The target was the NfeD-like C-terminal domain-containing protein, possibly one domain of it: MVDLESSVKQKGKYVTQIIHFVGGEKRTFNGVLTESIKQGQFTKFECKNGAMIMINDKNVLCIEIFKENK
The starting antibody Fv, heavy then light, each chain numbered sequentially, was: VH: EVQLVESGGGVVQPGGSLRLSCAASGFTVSDYNMHWVRQAPGKGLEWVSVIRFSGGSTYYADSVKGRFSISRDDSKNSLYLQMNSLRTEDTALYYCAKRMWEIFNTPGEIEVGMDVWGQGTTVTVSS VL: QSVLTQPPSASGTPGQRVTISCSGSSSNSGDSLINWYQQLPGTAPKLLIYSNSNRPSGVPDRFSGSKSGTSASLAISGLQSEDEADYYCAAFDSNGALVFGGGTKLTVL
Everything said here about structure and binding was computed, not measured, and rests on structure predictions.

The first mutant carried aspartate in place of heavy Glu102, in CDR-H3. In the starting antibody, the backbone of Glu102 hydrogen-bonded with the backbones of target Met52 and Met54, and the residue packed against target Ile53. The mutant is expected to be a far weaker binder, so the starting antibody remained the current lead. No binding arrangement could be predicted with confidence, so there were no new contacts to compare. Aspartate keeps the negative charge but is shorter, which may matter here, though the contacts do not show why.

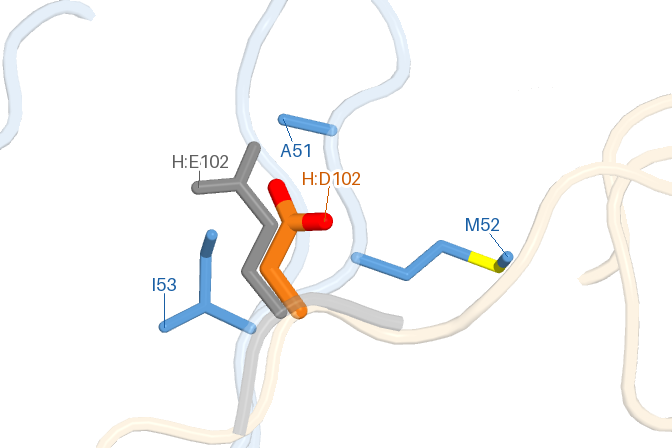
Heavy Glu102 (gray) and its aspartate replacement (orange) beside target Ala51, Met52 and Ile53 (blue). Throughout, dashed lines are the polar contacts of just the one model drawn; a bond that most other predictions lack is treated as absent in the text.

The second mutant combined two mutations: glutamine in place of heavy Asn33, in CDR-H1, and glutamine in place of heavy Arg99, in CDR-H3. The Asn33 side chain had hydrogen-bonded to target Glu46 and to the backbone of target Gly50, while packing on target Met52. Arg99 had reached the backbones of target Asn49 and Gly50 and lain against target Gly50, Ala51 and Met52. Predicted affinity decreased greatly, and the lead was unchanged. The model again gave no reliable placement. Losing the arginine's charge may have contributed, but this pair could not show how much either mutation cost.

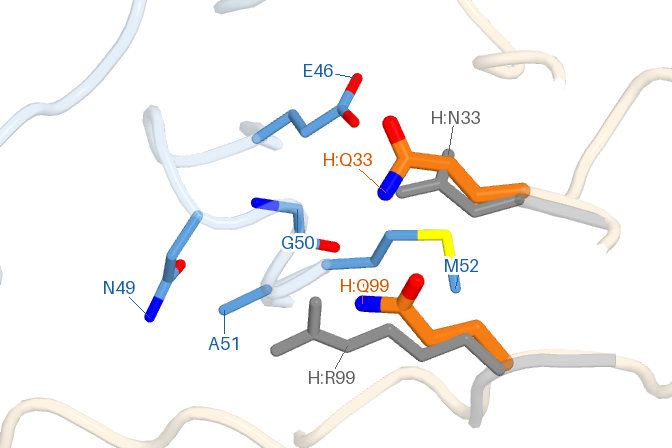
Glutamine in place of heavy Asn33 and heavy Arg99, laid onto the earlier design's pose, with target Glu46, Asn49, Gly50, Ala51 and Met52.

Next came tyrosine in place of heavy Phe53, in CDR-H2. The phenylalanine had packed on target Glu46 and Met52. This mutant is expected to be a stronger binder, and it became the current lead. The Tyr53 side chain hydrogen-bonded to the backbone of target Ser36 and packed on target Lys38, Lys44, Glu46 and Met52, while light Phe92 lost its packing on target Asn49. A likely contributor was the added hydroxyl, which gives the ring a polar group among polar and charged neighbors.

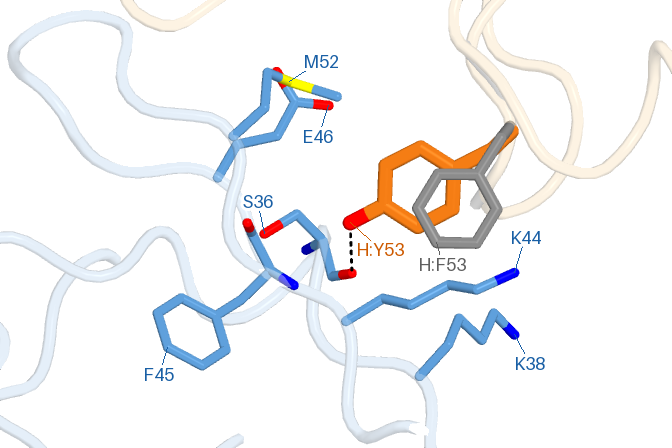
Tyrosine in place of heavy Phe53, with the old binder laid onto the new pose, near target Ser36, Lys38, Lys44, Phe45, Glu46 and Met52.

Two CDR-H3 mutations were then made together: lysine in place of heavy Phe104 and arginine in place of heavy Thr106. Phe104 had packed on target Arg27, Phe29, Ile53 and Ile55, and its backbone had hydrogen-bonded with those of target Met54 and Asn56. Thr106 had only grazed target Phe21. The double mutant is expected to be a weaker binder and was not carried forward. Lys104 sat near the like-charged target Arg27, kept packing only on target Ile53, and lost the backbone bond with Asn56. Arg106 still only grazed Phe21, and heavy Asn105 lost its hydrogen bond to target Asn56. Placing positive charge near Arg27 was probably unfavorable, although the two mutations were not separated.

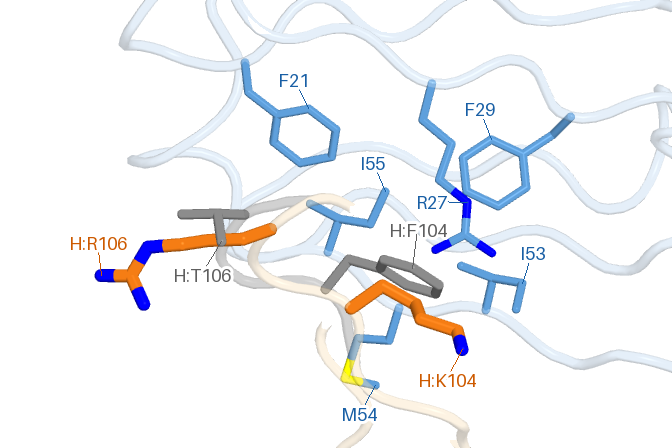
Lysine in place of heavy Phe104 and arginine in place of heavy Thr106, with target Phe21, Arg27, Phe29, Ile53, Met54 and Ile55.

Another double mutant had serine in place of heavy Asp31, in CDR-H1, and leucine in place of heavy Asn105, in CDR-H3. Asp31 had formed a salt bridge with target Lys44. Asn105 had hydrogen-bonded to target Asn56 through its side chain and to target Asn59 through its backbone. Predicted affinity decreased, leaving the current lead in place. Ser31 made only slight contact with Lys44, and Leu105 kept just the backbone bond to Asn59. A new bond from the backbone of heavy Pro107 to target Arg27 did not bring an overall gain. The loss of charge at one position and polarity at the other fits the result, but their shares are unknown.

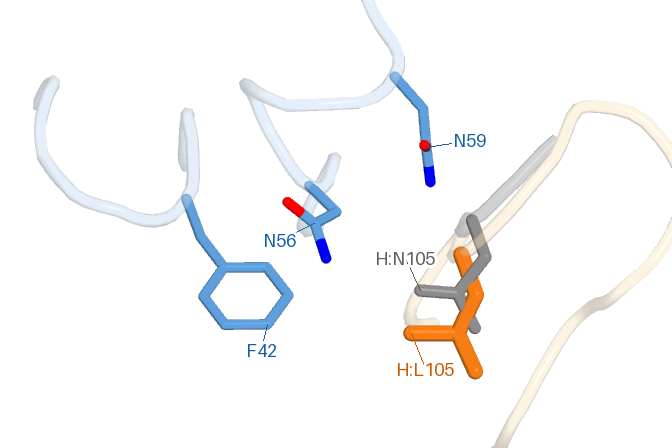
Leucine in place of heavy Asn105, near target Phe42, Asn56 and Asn59.

Phenylalanine in place of heavy Asn33 was tried alone. In the current lead, Asn33 hydrogen-bonded to target Glu46 through its side chain and packed on target Met52. The mutant is expected to be a much weaker binder, and Asn33 was retained. Phe33 packed on both Glu46 and Met52 but had no hydrogen bond to Glu46; the backbone of heavy Pro107 gained one to target Arg27. The likeliest reason is that a nonpolar ring cannot replace asparagine's polar contact with a charged glutamate.

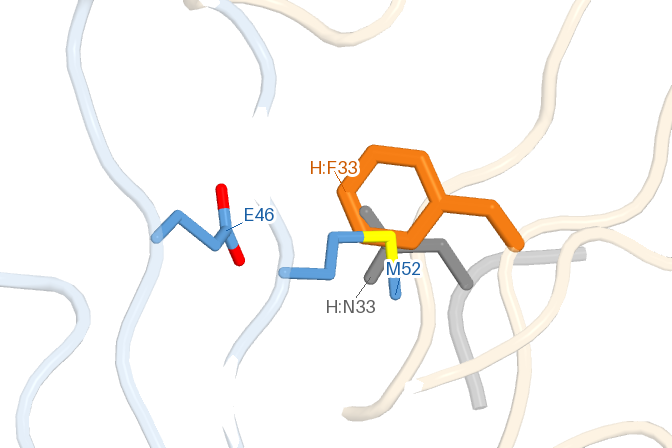
Phenylalanine in place of heavy Asn33, with target Glu46 and Met52.

At heavy position 53, leucine was placed in place of Tyr53. The tyrosine hydrogen-bonded to the backbone of target Ser36 and packed on target Lys38, Lys44, Glu46 and Met52. Predicted affinity was essentially unchanged, and the lead kept its tyrosine. Leu53 packed only on Met52, so the contacts do not explain the near tie. It suggests that a compact nonpolar side chain can also suit this position, and that tyrosine's hydrogen bond is not indispensable.

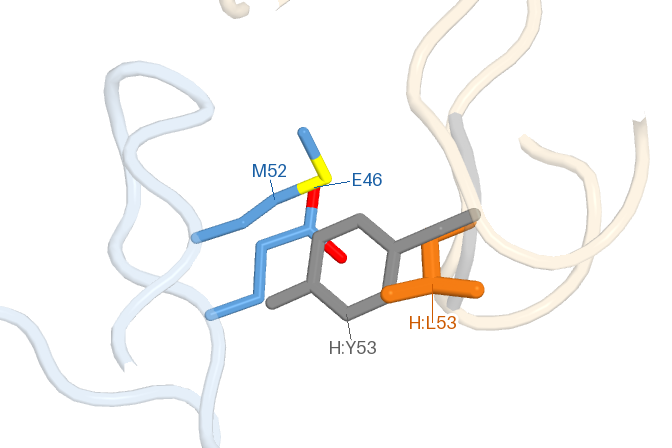
Leucine in place of heavy Tyr53, with the old binder laid onto the new pose, beside target Glu46 and Met52.

Tryptophan in place of heavy Glu102 brought a large aromatic group to the CDR-H3 residue whose backbone paired with target Met52 and Met54 and which packed on target Ile53. This mutant is expected to be a weaker binder, and it was set aside. Trp102 kept all of those contacts, so they do not explain the loss. The exchange of a charged side chain for a bulky, uncharged one may have carried a cost that they do not reveal.

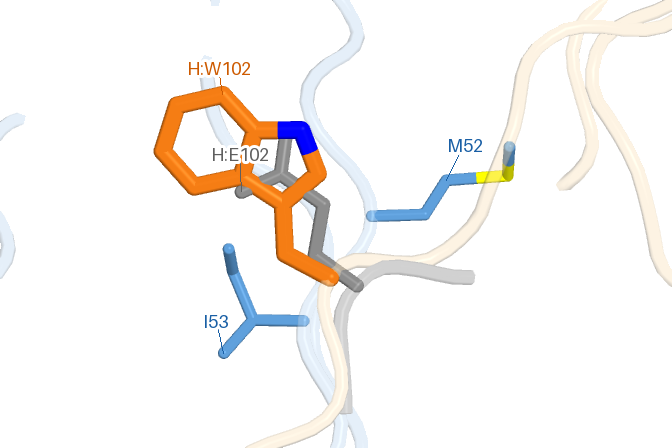
Tryptophan in place of heavy Glu102, with target Met52 and Ile53.

The next mutation was methionine in place of heavy Phe104. The phenylalanine packed on target Arg27, Phe29, Ile53 and Ile55, with backbone hydrogen bonds to target Met54 and Asn56. Predicted affinity decreased, and Phe104 stayed in the lead. Met104 packed on target Phe21, Arg27 and Phe29 but no longer on the two isoleucines, and its backbone kept only the bond with Met54. Heavy Asn105 also lost its bond to Asn56. Methionine is nonpolar but not aromatic, and probably filled this site less well.

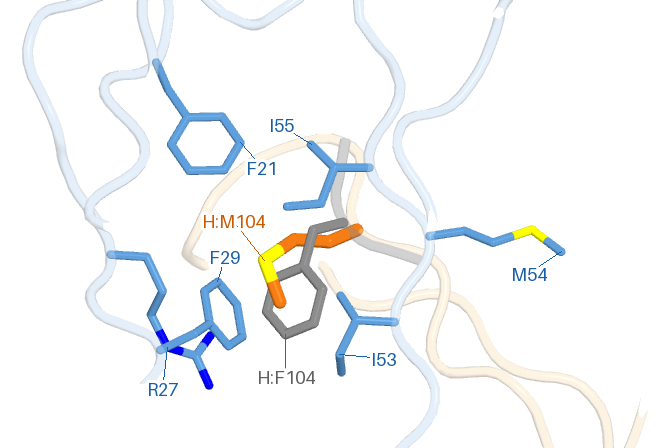
Methionine in place of heavy Phe104, with target Phe21, Arg27, Phe29, Ile53, Met54 and Ile55.

Glutamine in place of heavy Arg99 was now tested by itself. In the current lead, the arginine side chain hydrogen-bonded to the backbone of target Gly50 and packed on target Met52. The single mutant is expected to be a weaker binder, so Arg99 was kept. Gln99 still packed on Met52 but lacked the bond to Gly50. Glutamine is smaller and uncharged, and may simply have offered less to this surface.

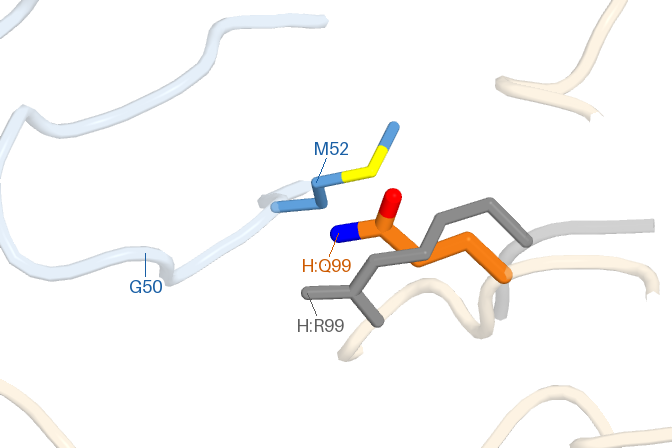
Glutamine in place of heavy Arg99, with target Gly50 and Met52.

The same CDR-H3 position then received tyrosine in place of heavy Arg99, which was still bonded to the backbone of target Gly50 and packed on target Met52. Predicted affinity increased, and this mutant became the current lead. Tyr99 packed on Met52 without the bond to Gly50, just as glutamine had, so losing that bond cannot by itself decide the outcome. An aromatic ring against the nonpolar methionine is a plausible source of the gain.

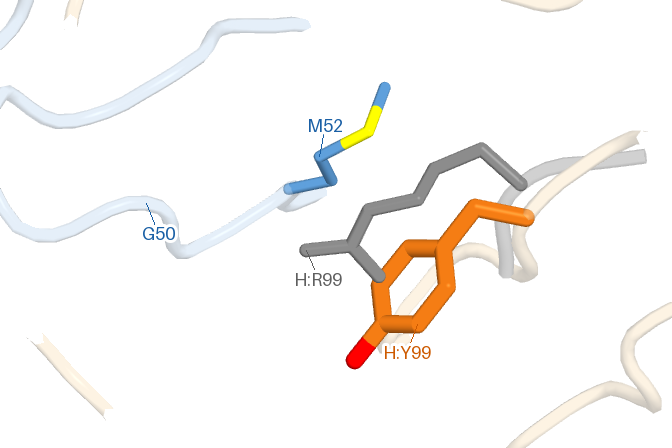
Tyrosine in place of heavy Arg99, with target Gly50 and Met52.

With Tyr99 in place, the next mutant carried tryptophan in place of heavy Tyr53. The tyrosine now hydrogen-bonded to the backbone of target Ser36 and packed on target Ser36, Lys38, Lys44 and Glu46. The mutant is expected to be a weaker binder, and the lead did not change. Trp53 packed on Lys38, Lys44 and Glu46 and gained a hydrogen bond to Glu46, but lost its contacts with Ser36. Elsewhere, heavy Asp31 lost its salt bridge with Lys44, and light Leu33 its packing on target Ala51. The larger ring system was probably harder to accommodate.

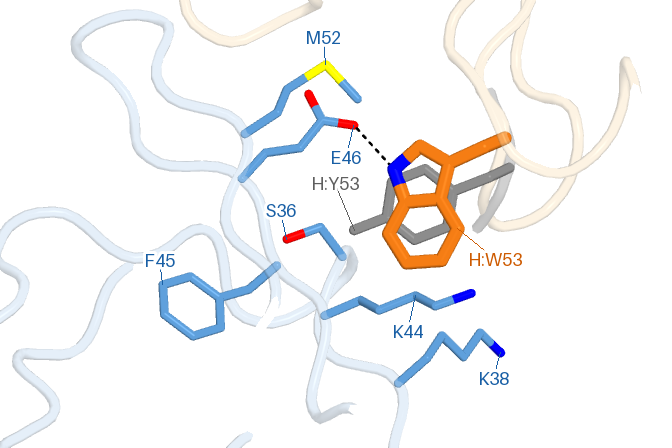
Tryptophan in place of heavy Tyr53, with target Ser36, Lys38, Lys44, Phe45, Glu46 and Met52.

Arginine in place of heavy Phe104 was the next mutation. The phenylalanine packed on target Arg27, Phe29, Ile53 and Ile55, and its backbone bonded with those of target Met54 and Asn56. Predicted affinity fell sharply, and Phe104 was retained. Arg104 still packed on Phe29 and both isoleucines, but lay close to the like-charged Arg27 and lost the backbone bond with Asn56. Heavy Ile103 and Pro107 also lost packing, on target Phe42 and Lys26 respectively. Charge repulsion is the likely reason.

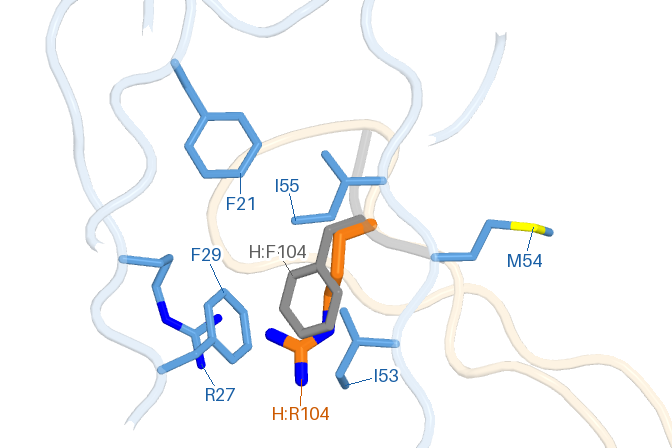
Arginine in place of heavy Phe104, with target Phe21, Arg27, Phe29, Ile53, Met54 and Ile55.

A further CDR-H3 pair put phenylalanine in place of heavy Trp101 and aspartate in place of heavy Gly113. Trp101 packed on target Lys44, Met52, Ile53 and Met54; Gly113 had no steady contact with the target. The double mutant is expected to be a stronger binder, and it became the current lead. Phe101 kept all the tryptophan's packing, and Asp113 made only slight contact with Met54. Heavy Asp31 gained a backbone hydrogen bond to Lys44, the Tyr53 side chain one to the backbone of target Phe45, and light Phe92 packing on Gly50, while heavy Ser54 lost packing on Lys38. The smaller aromatic ring may have helped, but the gain cannot be assigned to either mutation.

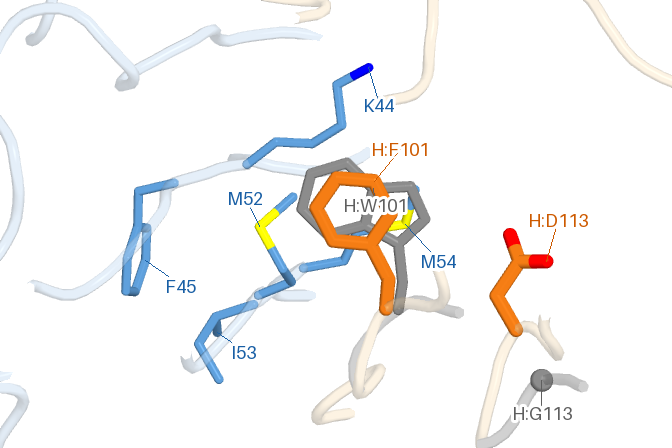
Phenylalanine in place of heavy Trp101 and aspartate in place of heavy Gly113, with target Lys44, Phe45, Met52, Ile53 and Met54.

The last mutant carried tyrosine in place of light Phe92, a CDR-L3 residue that packed on target Gly50. Predicted affinity was about the same, and the lead kept Phe92. Tyr92 made the same packing contact. The added hydroxyl apparently brought no clear benefit or penalty.

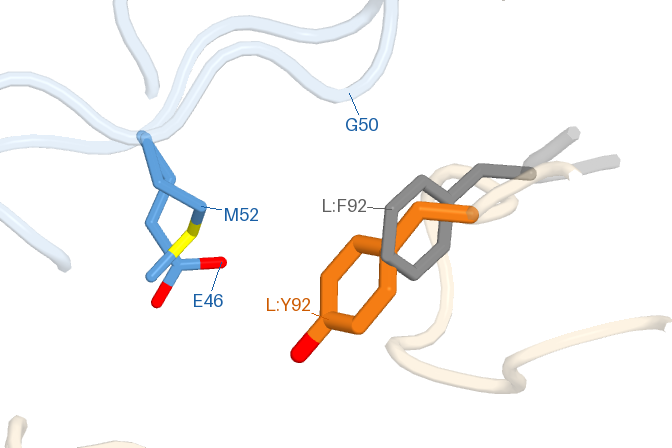
Tyrosine in place of light Phe92, with target Glu46, Gly50 and Met52.

The best design overall combined tyrosine at heavy 53 and 99, phenylalanine at heavy 101 and aspartate at heavy 113, and is expected to be a far stronger binder than the starting antibody: VH: EVQLVESGGGVVQPGGSLRLSCAASGFTVSDYNMHWVRQAPGKGLEWVSVIRYSGGSTYYADSVKGRFSISRDDSKNSLYLQMNSLRTEDTALYYCAKYMFEIFNTPGEIEVDMDVWGQGTTVTVSS VL: QSVLTQPPSASGTPGQRVTISCSGSSSNSGDSLINWYQQLPGTAPKLLIYSNSNRPSGVPDRFSGSKSGTSASLAISGLQSEDEADYYCAAFDSNGALVFGGGTKLTVL

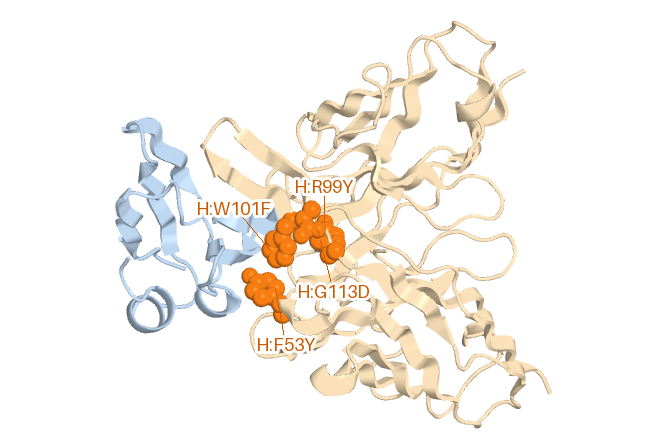
The whole final complex, with the target pale blue, the binder pale orange, and the side chains that differ from the start as orange spheres.

The predictions favor a binder whose CDR-H3 lies along the target's Met52 to Asn56 strand, pairing backbone to backbone while nonpolar side chains cover its surface. Heavy 104 should be phenylalanine: methionine was weaker, arginine was much weaker, and lysine lost ground alongside a second mutation. Positive charge near target Arg27 is best avoided. Heavy 99 favored tyrosine over arginine, and arginine over glutamine, against Met52. Phenylalanine at 101 and aspartate at 113 are favored only as a pair.

Around target Lys44 and Glu46, polar and charged partners matter. Heavy Asn33 should stay, since phenylalanine was much weaker there; glutamine was tried only in a pair. Heavy Asp31 and Asn105 are worth keeping, though they were replaced only together. Heavy Arg52, which formed salt bridges with target Glu35 and Glu46 in the final model, was never varied. Heavy 53 suited tyrosine or leucine, with tyrosine better than phenylalanine and tryptophan disfavored. Heavy Glu102 should be kept, as both aspartate and tryptophan weakened predicted binding for reasons the contacts leave open. Light 92 accepted phenylalanine or tyrosine equally well.